Scientist: This site on an ABC transporter permease from Bacillota sets exposed hydrophobic side chains among charged loops. How does a binder cover the greasy parts while satisfying the charges around them?

The target: MAIQHSWAYTHTSFDAEKFLKATRNEFQLVSQRPHQSKKNPEEKGVSVILLIAHDDNDYGMDKNGNKRENNVLNTFDVTILNGETSIPFRKGEKVSLGNYLPEKSYVIGFDLILRFDSIRKAGDAK

The starting 64-residue minibinder: PRVRLTEKNADPSEMKQMTKEVLAIAMKRLGVSKYDLVDKDYEIVFYYEEDEDGYLTVTVDVEN

Computed backbone of the complex, before any changes:
Amino acid sequence: MAIQHSWAYTHTSFDAEKFLKATRNEFQLVSQRPHQSKKNPEEKGVSVILLIAHDDNDYGMDKNGNKRENNVLNTFDVTILNGETSIPFRKGEKVSLGNYLPEKSYVIGFDLILRFDSIRKAGDAK
Amino acid sequence: PRVRLTEKNADPSEMKQMTKEVLAIAMKRLGVSKYDLVDKDYEIVFYYEEDEDGYLTVTVDVEN
């Protein structure tokens, strides 16, 4: 006999510390759009698309012996929840993310909706 | 919708990829983004089953 409905007791989370370390927390800004939550209209922010410039992680080989590609030059989106609907950076500028907000982020299977509290020009202090 | 994929002798990495794939297919059939899944309170349940011959089936059930 096994635990029935084990999905009620299991979940996956995003390891932001590991991800930011592997990417050196340095990304190129691709685009931005205003964000306002339909569910919580008071929640305002900016949705950004970021290009991964570094990936120090090694993802090993698949079962056919092919080396897995890393994430350099892949893009991903995040939401910056700092109350502002734009950020003062241009396309191509290098940026860094602030604190990950696990309570406002979602992992759906292994798909990600990532929320951070801030974004800054790369090299600037937190 | 319910979507499933089956693979023989899938390793953990392949199981994770299958999980992403069944969700992607379900989302495409529904015409929704991952943000819609959250904003419209979709219920998402994954099922994982392996038979005696080593066939792993991953199923997703997506409802609102």

Colleague: We can compare variants, each against the reference, meaning the best design up to that point. All structures and effects on binding here are computed, not measured.

Scientist: Does the binder mutation Ile44→Val cost us anything in binding?

Colleague: No, it gains predicted binding and becomes the reference. Both side chains rest against target Ile108 from the binder's second strand. Valine is one carbon smaller, but the unchanged contact doesn't explain its advantage.

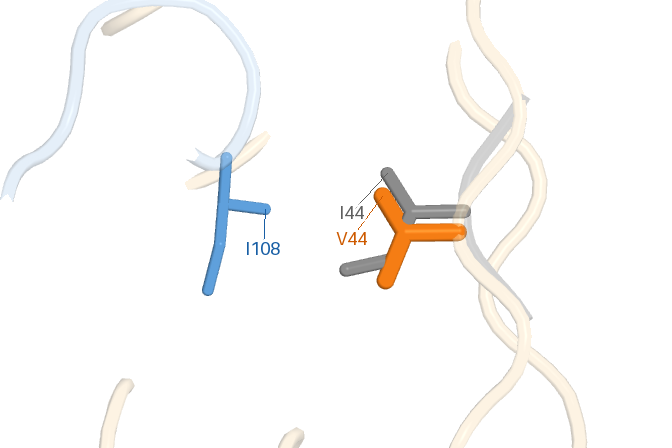
Ile44→Val beside target Ile108, with the old side chain gray, the new one orange and target residues blue. Each close-up shows one of several predicted models, with close polar atoms joined by dashes; the discussion ignores those that don't recur across predictions.

Scientist: How does Tyr47→Phe change affinity?

Colleague: It is predicted to lower it, so tyrosine stays. This second-strand residue has no consistent target partner, and phenylalanine only grazes target Trp7. Why losing the hydroxyl matters is unclear.

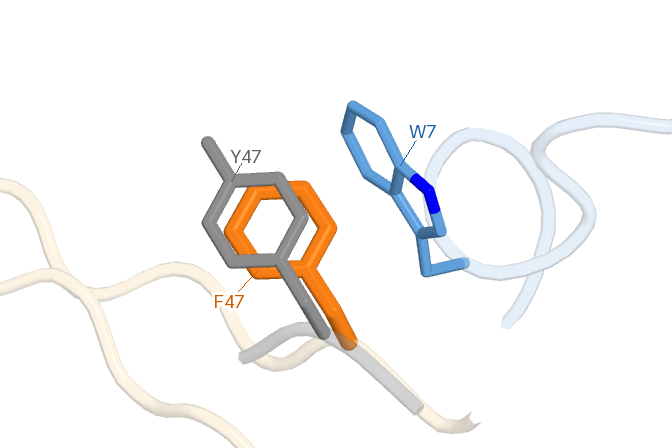
Tyr47→Phe near target Trp7.

Scientist: Does Lys16→Thr + Lys20→Arg + Val38→Leu sacrifice binding strength?

Colleague: Yes, the predicted loss is large. In the reference, both first-helix lysines lie against target Phe110, Lys20 pairs with target Asp111, and second-helix Val38 meets target Tyr106. The variant cannot be placed reliably, and no single mutation can be blamed.

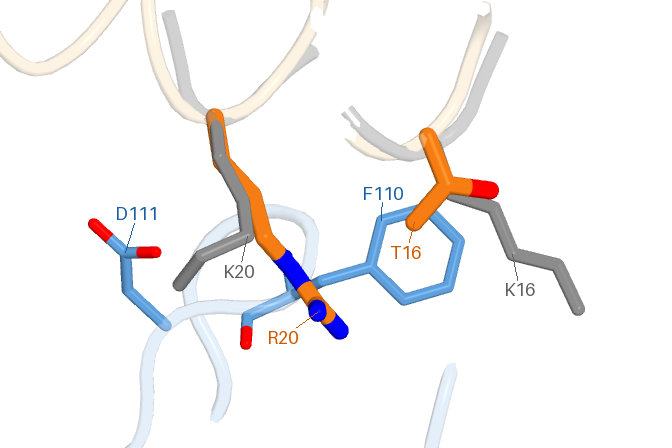
Lys20→Arg and Lys16→Thr, overlaid on the reference pose, with target Phe110 and Asp111.

Scientist: Is binding stronger or weaker with Lys20→Asn?

Colleague: Weaker, as modelled. Asparagine still touches target Phe110 and hydrogen-bonds to the backbone there and at target Asp111, but cannot form a salt bridge. Binder Lys34 pairs with that aspartate instead, while binder Leu23 loses touch with it. Position 20 may prefer a long, positive side chain.

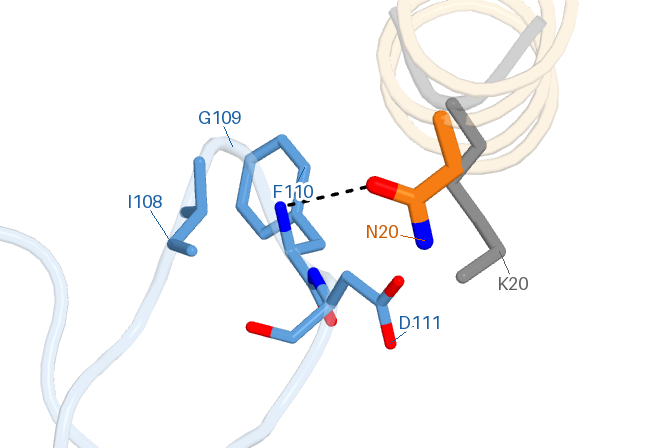
Lys20→Asn with target Ile108, Gly109, Phe110 and Asp111.

Scientist: Does Leu23→Phe cost us any binding?

Colleague: Yes, computed binding falls. Either residue reaches target Ile108 and Asp111 from the first helix, but the second helix's contacts change. Binder Lys34 and Tyr35 lose their links to target Asp77, and binder Leu37 leaves target Ile108, though binder Val38 gains target Ile113. The bulkier ring may shift how the binder sits.

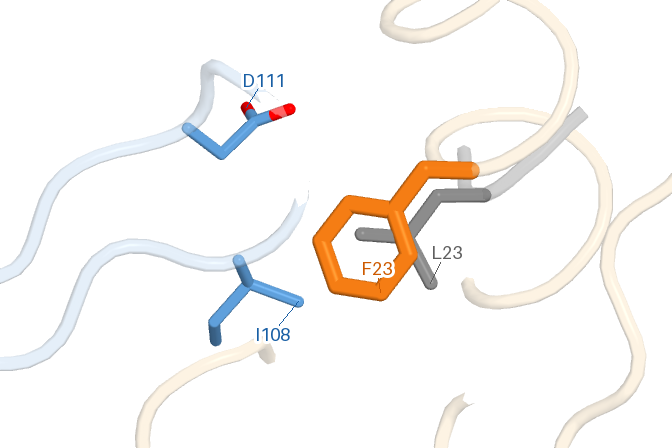
Leu23→Phe beside target Ile108 and Asp111.

Scientist: What does Lys16→Glu + Lys20→Arg do to affinity?

Colleague: It raises predicted affinity, and both mutations enter the reference. Both positions still lean on target Phe110, while Arg20 trades the salt bridge to target Asp111 for a hydrogen bond to the Phe110 backbone. Binder Met15 joins in against that phenylalanine, and binder Asp11 engages target Arg68 and the backbone of target Lys63. The broader interface may explain the gain, which belongs to the pair.

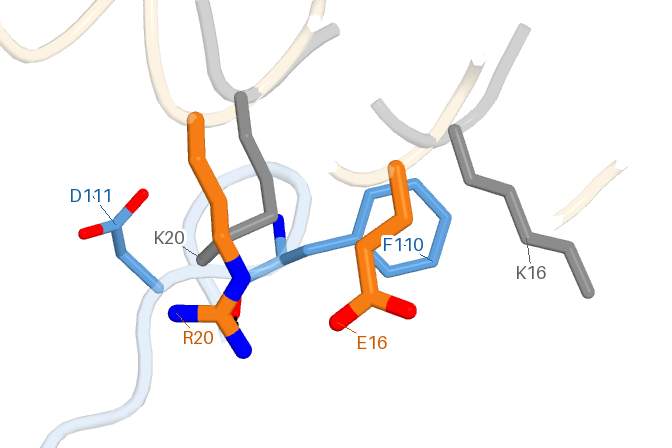
Lys16→Glu and Lys20→Arg with target Phe110 and Asp111.

Scientist: Does Glu14→Val + Glu16→Lys + Leu37→Met sacrifice strength?

Colleague: Yes, a great deal in the prediction, with no dependable bound arrangement. Valine cannot keep first-helix Glu14's salt bridge to target Lys63, position 16 reverses charge beside target Phe110, and methionine replaces a leucine touching target Ile108. Any of these could contribute.

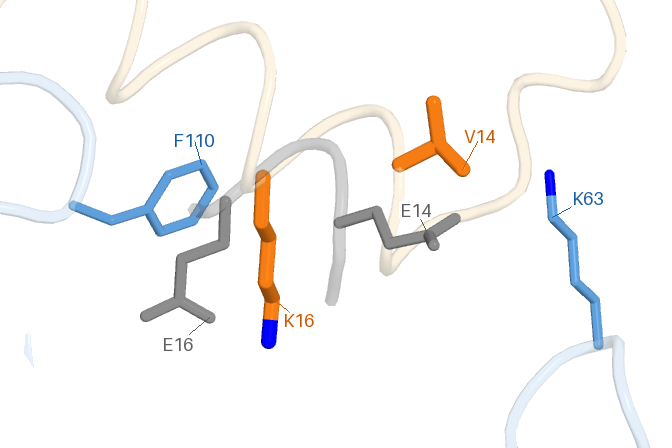
Glu14→Val and Glu16→Lys with target Lys63 and Phe110.

Scientist: Stronger or weaker for Asp11→Gln + Leu23→Ile + Leu37→Met?

Colleague: Far weaker by prediction, and its placement is uncertain. Glutamine removes the loop charge that pairs with target Arg68, and both leucines contacting target Ile108 give way to different shapes. Charge and fit may both suffer, but this trial cannot separate them.

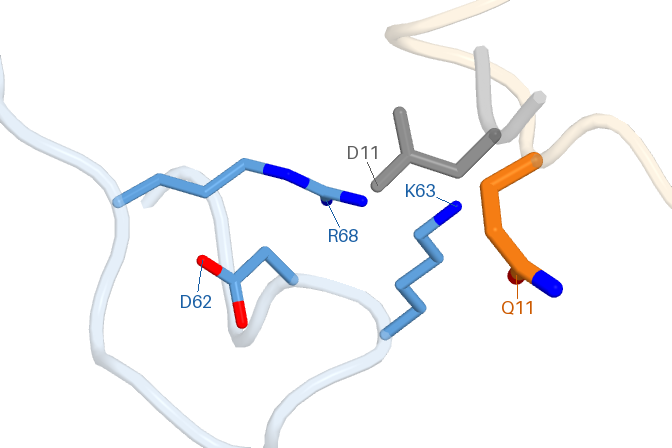
Asp11→Gln near target Asp62, Lys63 and Arg68.

Scientist: Is there a binding cost to Asn9→Phe + Tyr35→Arg + Val38→Leu?

Colleague: Yes, a large predicted one, and no convincing complex emerges. In the reference, the backbone of binder loop residue Asn9 bonds to target Lys63, Tyr35 hydrogen-bonds to target Asp77 and covers target Ile113, and Val38 meets target Tyr106. Val38→Leu features in two steep losses, though never alone.

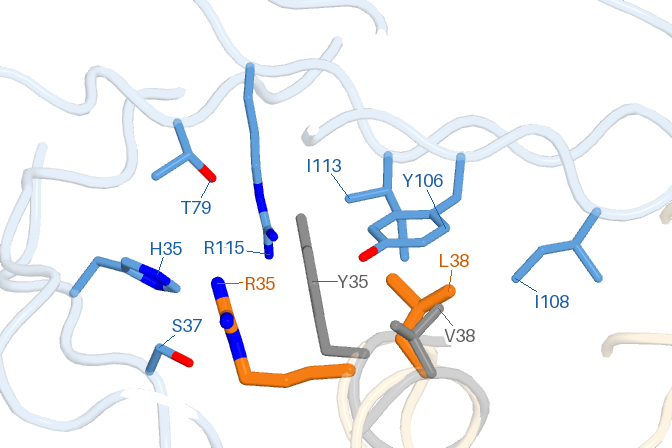
Tyr35→Arg and Val38→Leu, overlaid on the reference pose, with target residues including Tyr106, Ile108 and Ile113.

Scientist: How does Asp39→His change affinity?

Colleague: It sharply lowers expected affinity and leaves the binding geometry unresolved. Second-helix Asp39 only brushes target Lys38 and Lys39, so direct contacts explain little. Its negative charge may matter, since electrostatic attraction acts over a distance.

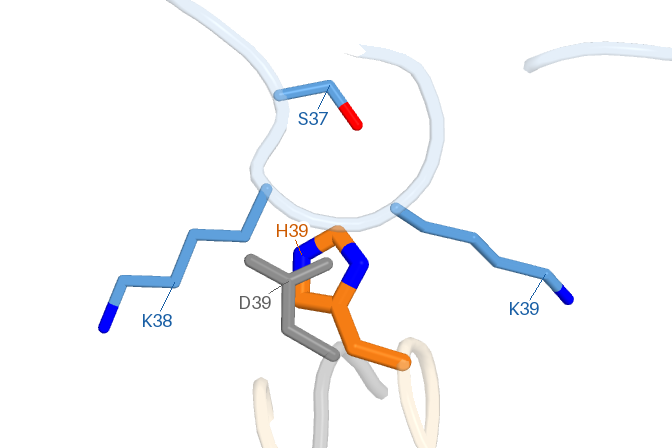
Asp39→His near target Ser37, Lys38 and Lys39.

Scientist: Does Leu23→His give up binding strength?

Colleague: Yes, modelled strength drops. Histidine keeps the contacts with target Ile108 and Asp111 and even adds a hydrogen bond to the aspartate. That bond may not repay the cost of stripping water from a polar ring beside isoleucine.

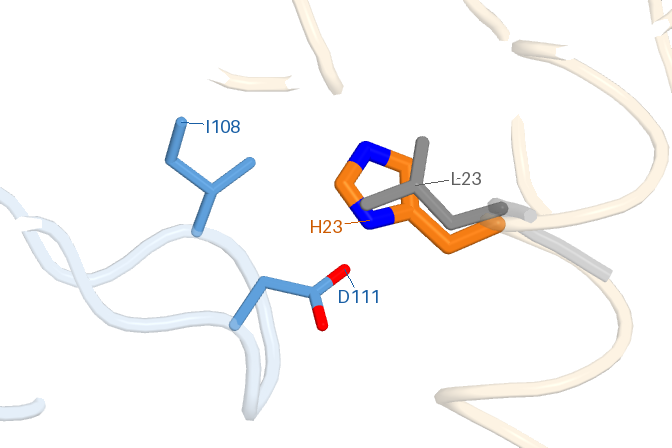
Leu23→His beside target Ile108 and Asp111.

Scientist: Pick the word for Asp11→Asn: stronger or weaker?

Colleague: Weaker, as computed. Aspartate bonds to the backbone of target Lys63 and pairs with target Arg68, whereas asparagine hardly engages either. Their shapes are similar, which points to the lost charge.

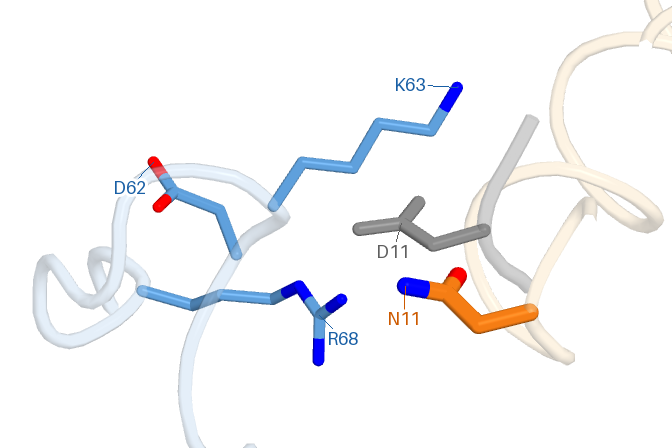
Asp11→Asn near target Asp62, Lys63 and Arg68.

Scientist: Does Ala10→Gln + Leu37→Phe cost us anything?

Colleague: Yes, much of the predicted binding. Loop position 10 goes from no regular partner to skimming target Lys63, while binder Asp11 loses its bond to that lysine's backbone. Position 37 still meets target Ile108. These modest changes don't account for so large a drop.

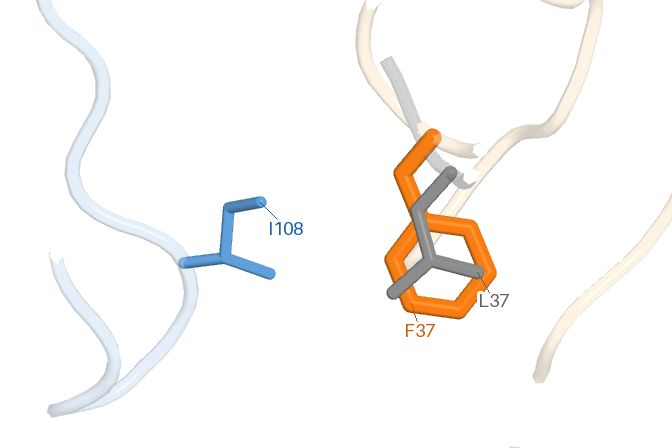
Leu37→Phe beside target Ile108.

Scientist: How does Ser13→Asp + Asp39→Glu + Lys40→Phe change affinity?

Colleague: It is predicted to raise it, making this the reference. First-helix position 13 exchanges a hydrogen bond with target Arg68 for a salt bridge. The longer Glu39 hydrogen-bonds to target Ser37 and the backbone of target Lys38 and Lys39, despite approaching target Glu43's like charge. Next to it, Phe40 lies against target Lys38, replacing a probably repulsive positive charge.

Binder Arg20 also gains a salt bridge to target Asp111, while binder Asp11 loses its bridge to target Arg68 and binder Glu14 no longer presses against target Lys63. No mutation earns the credit alone.

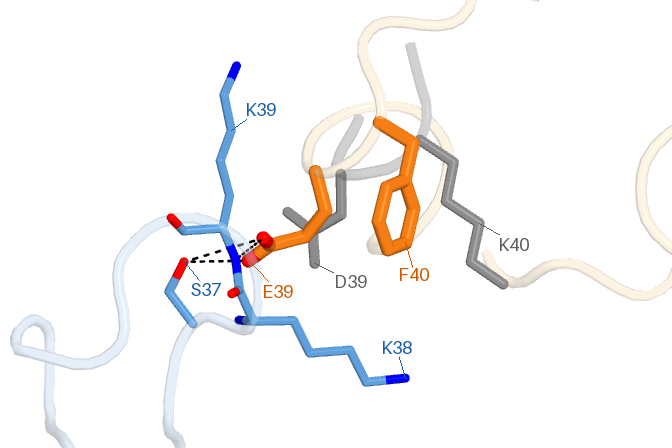
Asp39→Glu and Lys40→Phe with target Ser37, Lys38 and Lys39.

Scientist: Does Glu39→Asn + Phe40→Tyr sacrifice strength?

Colleague: Yes, predicted strength declines. The shorter, neutral Asn39 loses the hydrogen bonds to the target loop, and Tyr40 makes only glancing contact with target Lys38. Binder Lys34 also loses its pairing with target Asp77, suggesting a looser hold by the second helix.

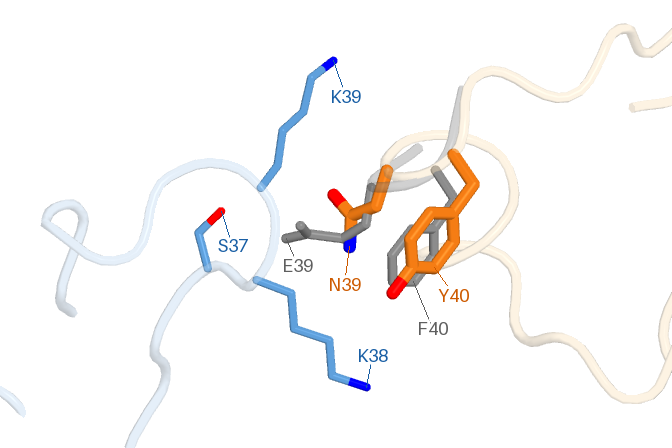
Glu39→Asn and Phe40→Tyr with target Ser37, Lys38 and Lys39.

Scientist: And Asn9→Asp + Glu39→Lys: stronger or weaker?

Colleague: Much weaker in the model. Binder position 9 goes from grazing target Lys63 to bonding with it through its own backbone. The new lysine touches target Lys39 and makes a backbone hydrogen bond, but glutamate's wider network disappears. Binder Lys34, Val38 and Phe40 lose target Asp77, Ile113 and Lys38, respectively. Repulsion between lysines is a plausible cause, though it isn't isolated.

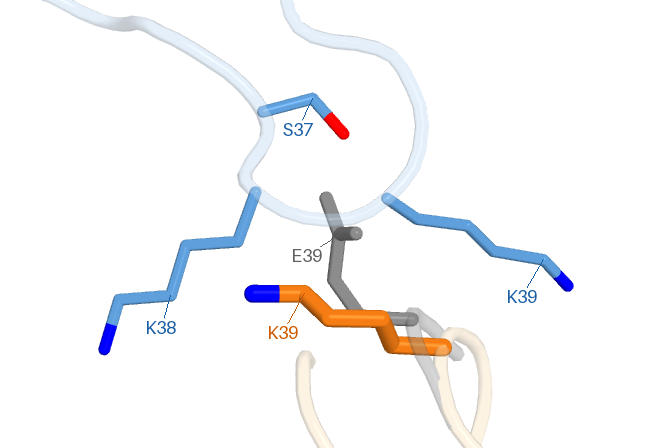
Glu39→Lys near target Ser37, Lys38 and Lys39.

Scientist: Which design is best overall?

Colleague: The one carrying Ser13→Asp + Lys16→Glu + Lys20→Arg + Asp39→Glu + Lys40→Phe + Ile44→Val. Its predicted binding is far better than the starting design's, and its interface is modelled with confidence.

Its sequence: PRVRLTEKNADPDEMEQMTREVLAIAMKRLGVSKYDLVEFDYEVVFYYEEDEDGYLTVTVDVEN

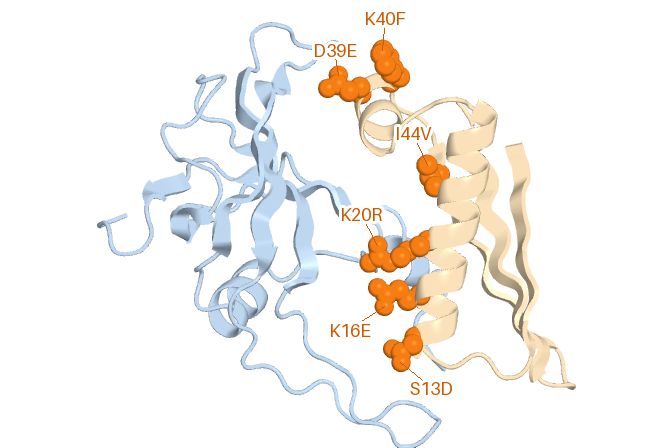
The final complex, with the target pale blue, the binder pale orange and side chains that differ from the start as orange spheres.

Scientist: So what does this target want from a binder?

Colleague: The predictions favor modest aliphatic side chains against target Ile108: leucine over phenylalanine or histidine at binder position 23, and valine over isoleucine at 44, with binder Phe46 alongside. Binder Glu16, Thr19 and a long, positive residue at 20 surround target Phe110. Binder Lys34 and Tyr35 hold target Asp77 and Ile113, and binder Val38 covers target Tyr106.

Around this core, they favor acids at binder positions 11, 13 and 14, facing target Lys63 and Arg68, and binder Glu39 with Phe40 against the target's Ser37 to Lys39 loop. They argue against removing the charge at binder positions 11, 20 or 39. Replacing binder Leu37 or Val38 also looks risky, although that evidence comes only from combined mutations.